Minibinder design against an AraC-type DNA-binding protein

The site on this target, an AraC-type DNA-binding protein from Eubacteriales, posed a problem of mixed chemistry. Aromatic and aliphatic side chains lay among lysines, arginines and asparagines, spread over strands, loops and helices. A binder had to cover the greasy surfaces without stranding the polar groups beside them.

Target sequence: MLESVMQSIAFIESNLHNDIGVCDVANAVSYSQFYFSREFSKHTHISVYDYILRRKISESYKDLFNKKIKIVDLAFRYGFQSHEVYTRAFRKVFGENPSEATVYKPLAVYEPIDEPYLNFLSGLRVEIIDKLSEDCFFEVNRVSSVSEVNSGGSYLILLSKKNLFNLNCVFQGNPSRSENEILSFRLSPLRQKFRIYHTDAKLAFRYFIDYFYDVDEMSSNFFMIQKEEDHIDILVPYVSLLS

Starting binder: SLEELEEEKDELYDQIFEQSSILMNFQDLLKYIEMSKKSREILIEFAEETIEEIKELEEKVDEVERKMQ

A model of the two together, with the target as the first chain:
């Protein structure tokens, strides 16, 4: 069944420029619409409709900057019936109108679900822990990638929620230390912890951004990743303006 | 060719997008996270370096656009 879900994703990715729906995708993989929709959601944790929408809008967003296409032409390019339908879909996915988009304030796009990510999603186990109130200082070093975090220890990584692939703002740190290091941050209070039972921090963070980040309600611009032996903790700080 | 220039411009915008994401991360840290004066100065330097990179990329976009006229 995972193979059929991957085949359906390949069909969707080849047809982002067409007006496709759940029926078209189910037919392409030779299943009934009801059975396919249930299996797709079971393995991916998102509906076929929402996956198509997120993917069309994300690819159209990339085109806004690279090809200078008029918004109305872009809507039709991605199989939307009108400029108004496209604008509403764009706002649903990104929380702002396409006319407000700028290369200088990039949005987090939804990438295609590939086989490693599908395997991760299909075996997903998550625990949510609310209302952590402890004040912490962290001494950190800048790292260039989440994969550079030492797998043998526990580290706090401060990541921007904007784009995991822009990892120049990845910091590795210890929550208990002296003030003798190069950089130190005060993180207080912690609002929530998402415990994801998996060992790949990039997949765990991608899942968190794809499924838990709410553009309309999220007050935090920063997340911390604590890598443990059998799980990844994503720590959500409560932040407020310092000015 | 015009097609090659369009591809070069697309790549430059991808780089501006990447650097802008990095800049926003430094600006957001400076805006929301409490830190020592020394740590703040280090992050300001990182942000300034990123701003210069964006300016250099913008100049390259301007050059490509002039060639496309």
């Amino acid at each position: 069944m995972l193979e059929s879900v991957m085949q359906s994703i390949a069909f969707i990715e080849s047809n982002l420029h067409n007006d496709i729906g759940v029926c078209d995708v189910a037919n392409a993989v030779s299943y009934s619409q009801f059975y396919f929709s249930r299996e797709f959601s079971k393995h991916t944790h998102i509906s076929v409709y929402d996956y198509i929408l997120r993917r069309k809008i994300s690819e159209s967003y990339k085109d806004l900057f690279n090809k200078k296409i008029k918004i109305v032409d872009l809507a039709f390019r991605y199989g939307f019936q009108s400029h108004e339908v496209y604008t509403r879909a764009f706002r649903k996915v990104f929380g702002e109108n396409p006319s407000e988009a700028t290369v200088y304030k990039p949005l987090a796009v939804y990438e295609p679900i590939d086989e490693p990510y599908l395997n991760f999603l299909s075996g997903l186990r998550v625990e949510i822990i609310d209302k952590l109130s402890e004040d912490c200082f962290f001494e950190v070093n800048r790292v260039s990638s989440v994969s550079e975090v030492n797998s043998g220890g526990s580290y706090l990584i401060l990541l921007s929620k904007k784009n995991l692939f822009n990892l120049n703002c990845v910091f590795q740190g210890n929550p208990s230390r002296s003030e003798n290091e190069i950089l130190s941050f005060r993180l207080s209070p912690l609002r929530q912890k998402f415990r994801i039972y998996h060992t790949d921090a990039k997949l765990a963070f991608r899942y968190f951004i794809d499924y838990f980040y709410d553009v309309d309600e999220m007050s935090s611009n920063f997340f911390m990743i604590q890598k443990e032996e059998d799980h990844i903790d994503i720590l959500v700080p409560y932040v407020s303006l310092l000015s | 060719s015009l097609e090659e220039l369009e591809e070069e411009k697309d790549e430059l915008y991808d780089q501006i997008f990447e650097q802008s994401s990095i800049l926003m991360n430094f600006q957001d840290l400076l805006k929301y996270i409490e830190m020592s004066k020394k740590s703040r100065e280090i992050l300001i330097e990182f942000a300034e370096e990123t701003i210069e990179e964006i300016k250099e990329l913008e100049e390259k976009v301007d050059e490509v656009e002039r060639k496309m006229q």

The starting binder had 69 residues in two helices joined by a loop, and all mutations were made in the binder. All structures and binding effects described here were computed with a model, and none was measured.

1. Phenylalanine 17 to methionine, with phenylalanine 46 to tyrosine, was computed to be favorable and gave the current lead. On the first helix, Met17 lay against target Tyr61, Val103 and Pro106, as the phenylalanine had. On the second, Tyr46 remained against target Arg142. Binder Asn25 also gained a hydrogen bond to the backbone of target Ser160. A flexible methionine may have fitted better, or a hydroxyl may have suited the arginine's surroundings, but the two effects were not separated.

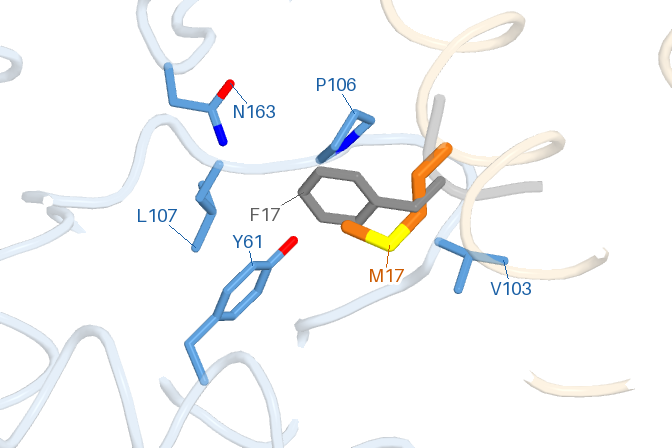
Phenylalanine 17 to methionine near target Tyr61, Val103 and Pro106, with the old side chain in gray, the new in orange and target residues in blue. Dashes in these pictures mark polar contacts in a single prediction; the text goes by what most predictions agree on, which may be fewer bonds.

2. Lysine 38 to arginine and glutamate 48 to asparagine left the predicted ranking about level and were not kept. Either basic residue at binder position 38, on the second helix, rested against target Glu181, while position 48 had no lasting contact before or after. The new hydrogen bond from binder Asn25 disappeared without evident cost.

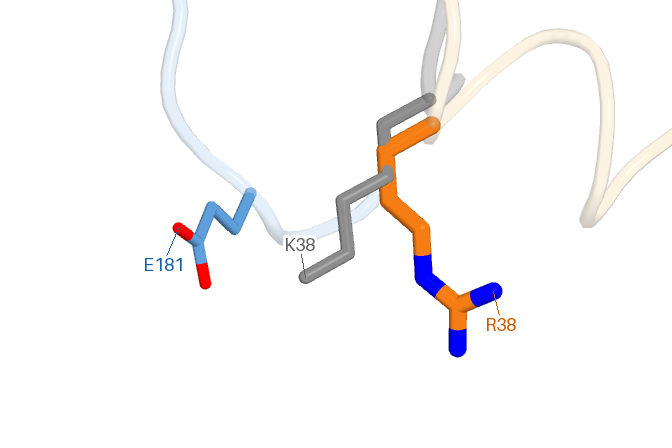
Lysine 38 to arginine beside target Glu181.

3. Aspartate 28 to alanine made little difference to the prediction, and the current lead stood. On the first helix, Asp28 had hydrogen-bonded to target Asn221, whereas alanine touched target Phe222. In this setting, a small nonpolar contact apparently made up for the polar one.

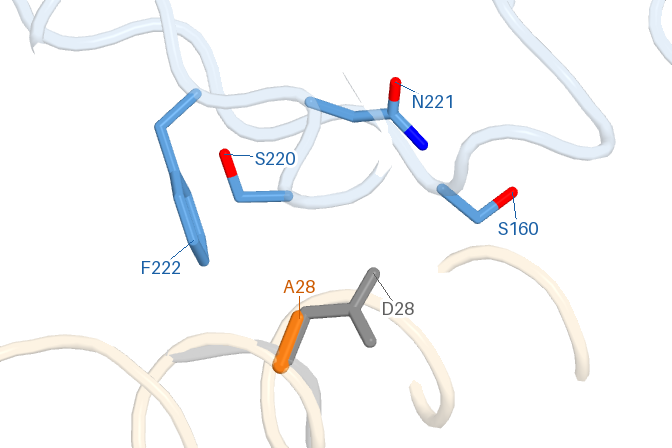
Aspartate 28 to alanine near target Asn221 and Phe222.

4. Lysine 38 to arginine, this time alone, ranked about the same and was set aside. The arginine only grazed target Glu181, against which the lysine had rested. Both carried a positive charge, which may explain the indifference.

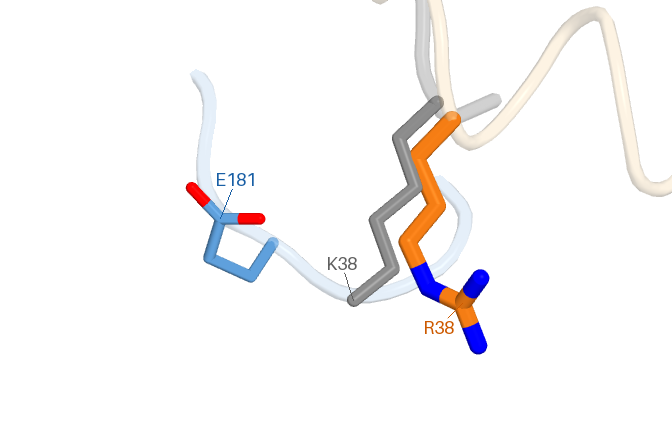
Lysine 38 to arginine, shown with target Glu181.

5. Lysine 9 to arginine, with tyrosine 13 to leucine, came out ahead in the prediction, and both were carried forward. Early in the first helix, Arg9 brushed target Asn66, where lysine had made no stable contact. Leu13 gave up the tyrosine's contact with target Val103 and lightly touched target Phe65. These faint contacts did not explain the gain.

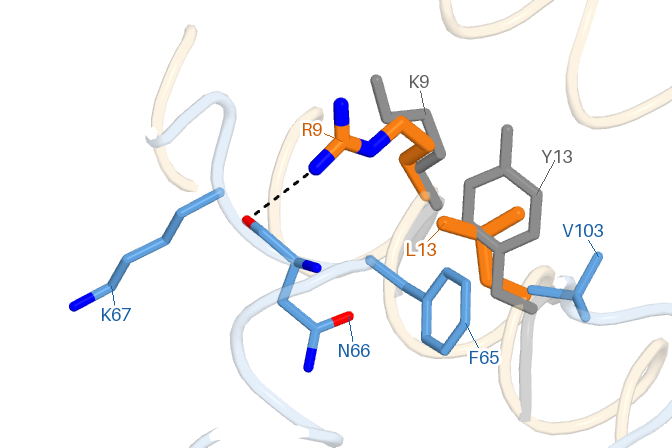
Tyrosine 13 to leucine and lysine 9 to arginine near target Phe65, Asn66 and Val103.

6. Tyrosine 46 to glutamate, with glutamate 58 to tryptophan, was a far poorer predicted binder and was dropped. The model could not place it reliably on the target. Binder Tyr46 had lain against target Arg142, and binder Glu58, further along the second helix, had hydrogen-bonded to target Tyr104. Losing the ring, or replacing the hydrogen-bond acceptor with a bulky indole, could each have been responsible.

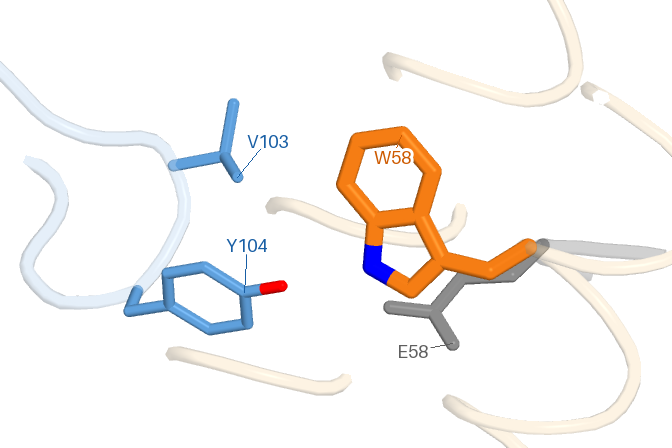
Glutamate 58 to tryptophan near target Val103 and Tyr104.

7. Asparagine 25 to alanine produced a better predicted binder, which became the current lead. The asparagine, on the first helix, had hydrogen-bonded to the backbone of target Leu159, whereas alanine sat against target Leu158 and Asn221. Binder Asp14 gained a salt bridge to target Lys162, binder Met24 reached target Asn221, and binder Asp28 bonded to that asparagine's backbone. The small, helix-favoring residue probably let the helix settle into a better position.

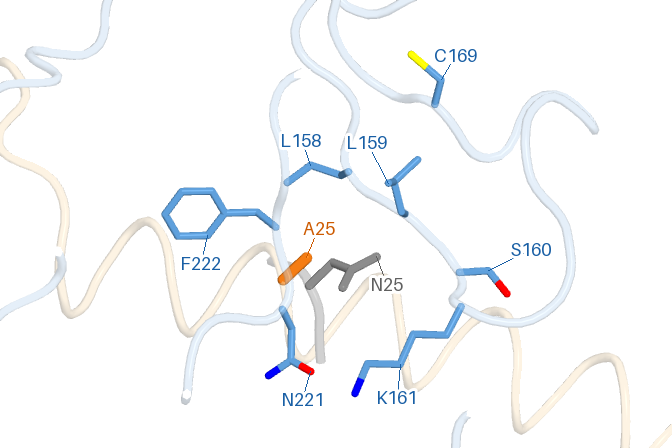
Asparagine 25 to alanine among target Leu158, Leu159, Ser160 and Asn221.

8. With tyrosine 46 to histidine and glutamate 49 to phenylalanine, the variant ranked lower and was discarded. In the current lead, Tyr46 touched target Arg142 and Phe171, and Glu49, a turn away, formed a salt bridge with the same arginine. Neither replacement held a contact. The arginine seemed best served by a large ring and a carboxylate, although their shares were unresolved.

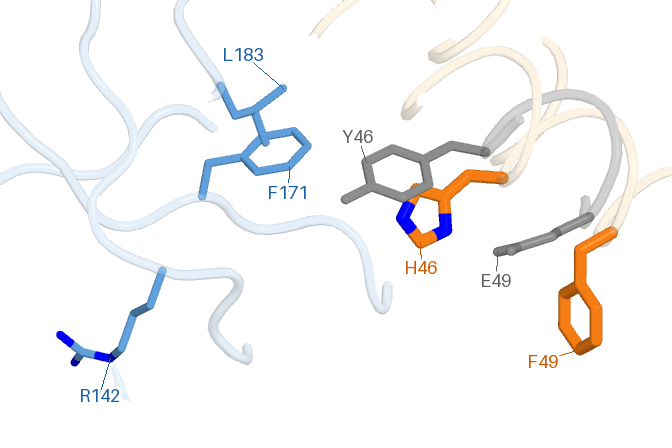
Tyrosine 46 to histidine and glutamate 49 to phenylalanine near target Arg142 and Phe171.

9. Serine 20 to arginine, with methionine 35 to valine, was computed to be strongly unfavorable, so neither was retained. No dependable binding arrangement emerged. Binder Ser20, on the first helix, had hydrogen-bonded to the backbone of target Val103, and binder Met35, in the loop, had leaned on target Phe185. Arginine may have been too large for so close an approach, or valine too short to reach the ring.

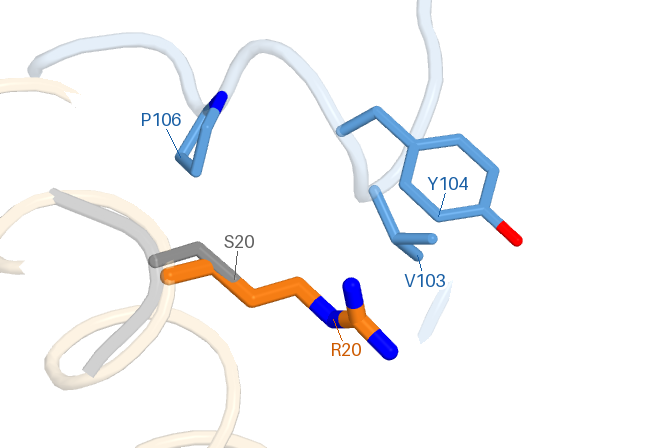
Serine 20 to arginine near target Val103, Tyr104 and Pro106.

10. Isoleucine 16 to valine and serine 39 to phenylalanine finished roughly even with the current lead, which stayed. Binder Val16 kept the contacts with target Val103 and Tyr104. Binder Phe39 lost the serine's hydrogen bond to the backbone of target Ser184 but spread across target Val140, Phe171, Leu183 and Phe185. Binder Ser36 took up backbone bonding there, while binder Leu29 lost target Phe185. There was room for a ring, but gains and losses appeared to cancel.

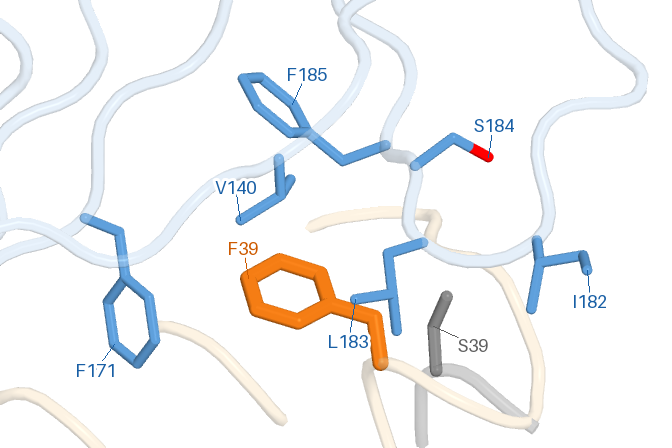
Serine 39 to phenylalanine among target Val140, Phe171, Leu183 and Phe185.

11. Serine 39 to threonine, with tyrosine 46 to lysine, came out far behind in the prediction and was abandoned. Binder Thr39 touched target Leu183 and Phe185 but lacked the backbone hydrogen bond, and binder Lys46 held neither target Arg142 nor Phe171. Since phenylalanine had been tolerated at 39, the likelier cause was replacing a ring with a positive charge beside the arginine, though this was not isolated.

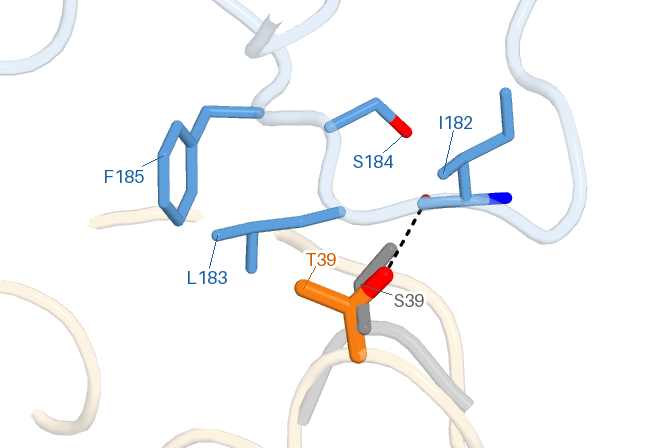
Serine 39 to threonine near target Leu183, Ser184 and Phe185.

12. Alanine 25 to serine was essentially neutral in the prediction, and alanine was retained. Serine restored the hydrogen bond to the backbone of target Leu159 but left target Leu158 and Asn221, and binder Asp14 lost its salt bridge. Asparagine had made that same hydrogen bond and ranked below alanine, so small size probably mattered more than polarity.

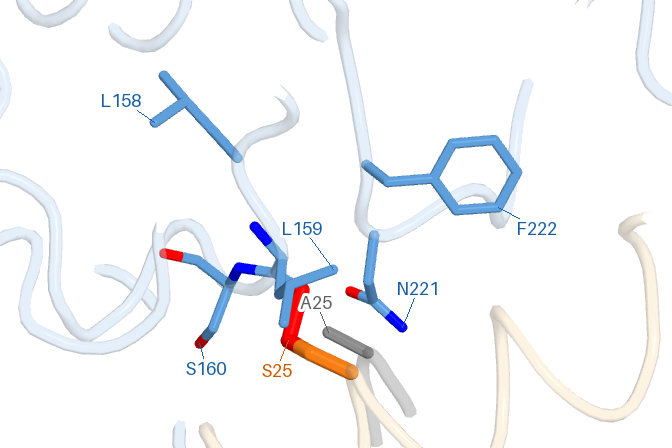
Alanine 25 to serine near target Leu158, Leu159 and Asn221.

13. Arginine 9 to glutamine and glutamate 34 to leucine ranked alongside the current lead without replacing it. Binder Gln9 lost the arginine's glancing contacts with target Phe65 and Asn66. In the binder loop, Leu34 gave up the salt bridge to target Arg186 but still lay against it and kept their backbone-to-backbone hydrogen bond. That pairing seemed to matter more than the charge.

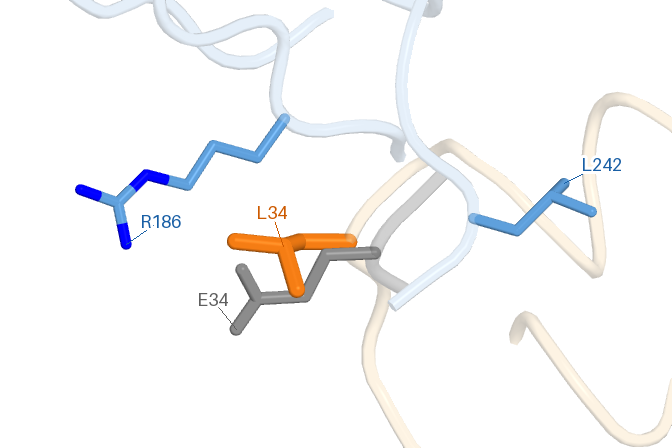
Glutamate 34 to leucine beside target Arg186.

14. Phenylalanine 26 to tyrosine, with serine 36 to glycine, ranked higher and took over as the current lead. On the first helix, Tyr26 kept target Phe171 but lost target Leu158, and in the loop Gly36 shed a marginal contact with target Glu179. Glycine may have eased the turn, but the contacts offered no clear explanation.

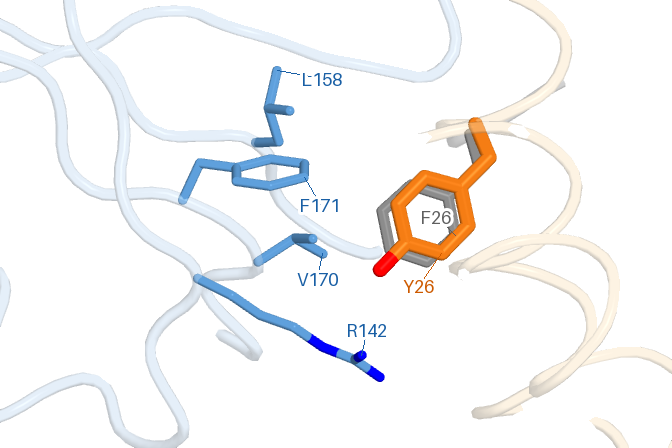
Phenylalanine 26 to tyrosine near target Arg142, Leu158 and Phe171.

15. Aspartate 28 to alanine, with leucine 29 to threonine, was computed to be highly unfavorable and was not adopted. Binder Asp28 had hydrogen-bonded to target Asn221, including its backbone, whereas alanine made no sustained contact. Next to it, Leu29 had spanned target Phe185 and Phe222, but threonine reached only Phe185. Polar and hydrophobic contacts were thus lost together.

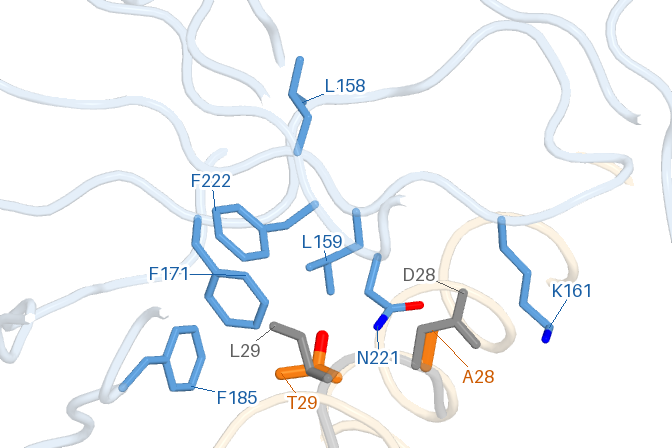
Leucine 29 to threonine and aspartate 28 to alanine near target Phe185, Asn221 and Phe222.

16. Aspartate 28 to alanine alone was a poorer predicted binder, so aspartate stayed. Alanine touched target Phe222, but the hydrogen bonds to target Asn221 were lost, as was binder Met24's contact with it. The same mutation had been neutral in variant 3, before the aspartate acquired its backbone hydrogen bond, so its value apparently depended on the surrounding design. The milder drop than in variant 15 also implicated Thr29 there.

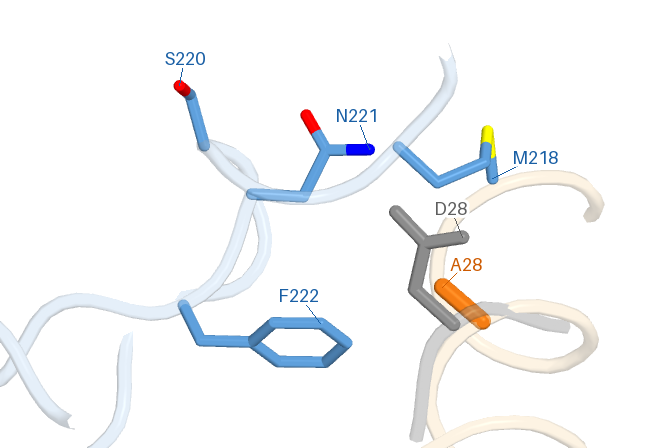
Aspartate 28 to alanine, shown with target Ser220, Asn221 and Phe222.

17. Tyrosine 32 to histidine and lysine 38 to arginine came out behind in the prediction and were left out. Neither original residue had a persistent target contact in the current lead. Binder His32, at the end of the first helix, skimmed target Tyr238, and binder Arg38 met target Glu181. The contacts did not account for the decline, though the arginine's earlier neutrality cast suspicion on the histidine.

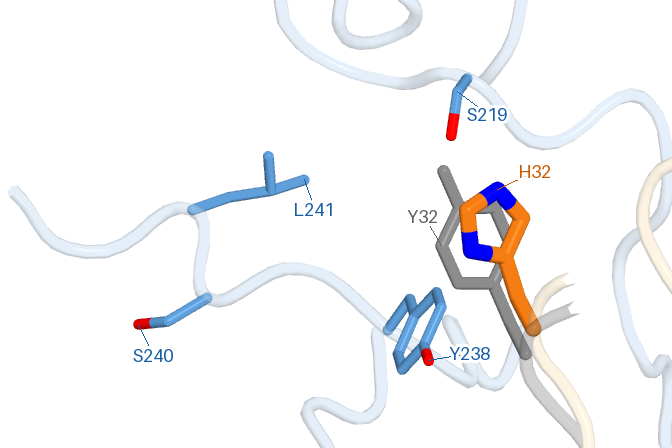
Tyrosine 32 to histidine near target Tyr238 and Leu241.

18. Serine 21 to alanine, with leucine 29 to threonine, ranked far lower and was rejected. On the first helix, Ala21 loosened the serine's contact with target Ser160. Binder Thr29 again missed target Phe222, and binder Asp28 lost its backbone hydrogen bond to target Asn221. Both Thr29 variants fell steeply, suggesting that a short, polar, branched residue suited this aromatic patch badly, although it was never tested alone.

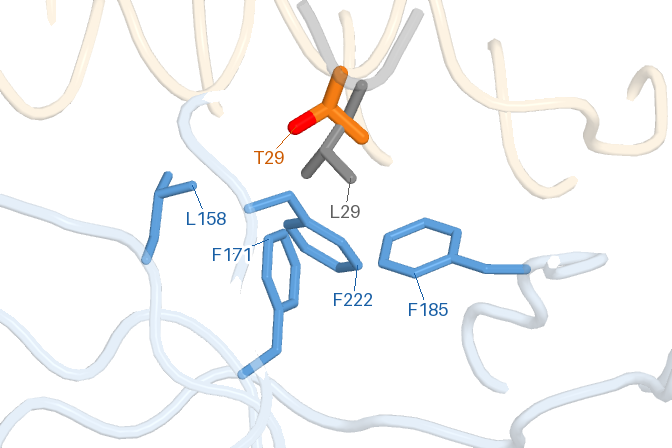
Leucine 29 to threonine near target Phe171, Phe185 and Phe222.

Variant 14 was the best design overall, a far better predicted binder than the start, with a confidently modelled interface. It carried Arg9, Leu13, Met17, Ala25, Tyr26, Gly36 and Tyr46.

Final binder: SLEELEEERDELLDQIMEQSSILMAYQDLLKYIEMGKKSREILIEYAEETIEEIKELEEKVDEVERKMQ

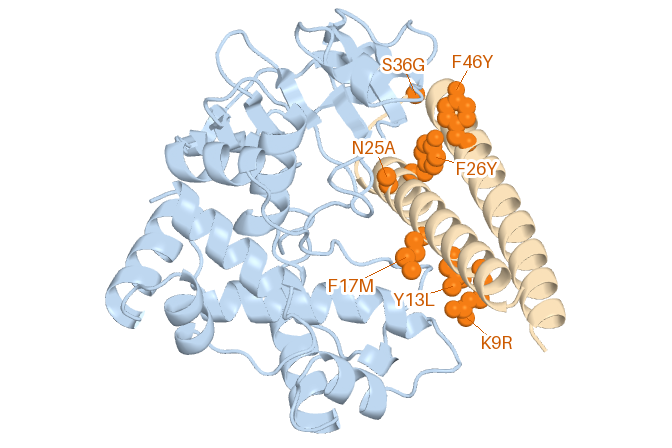
The final complex, with the target in pale blue, the binder in pale orange and side chains that differ from the start as orange spheres.

The predictions favored a binder with leucine at 29 across target Phe185 and Phe222, a small residue at 25, and aspartate at 28 bonding to target Asn221. They favored tyrosine at 46 against target Arg142 and Phe171, with glutamate at 49 nearby. Binder Met17, Ser20 and Glu58 held the region around target Val103 and Tyr104, and binder Met35 helped cover target Phe185, though none was tested singly. Binder positions 16, 34, 38 and 39 tolerated some change. The mutations to avoid, judged mostly from pairs, were threonine at 29, histidine or a charged residue at 46, and alanine at 28 once the aspartate engaged the target backbone. Bulky residues at 20 or 58, valine at 35 and histidine at 32 also remained suspect.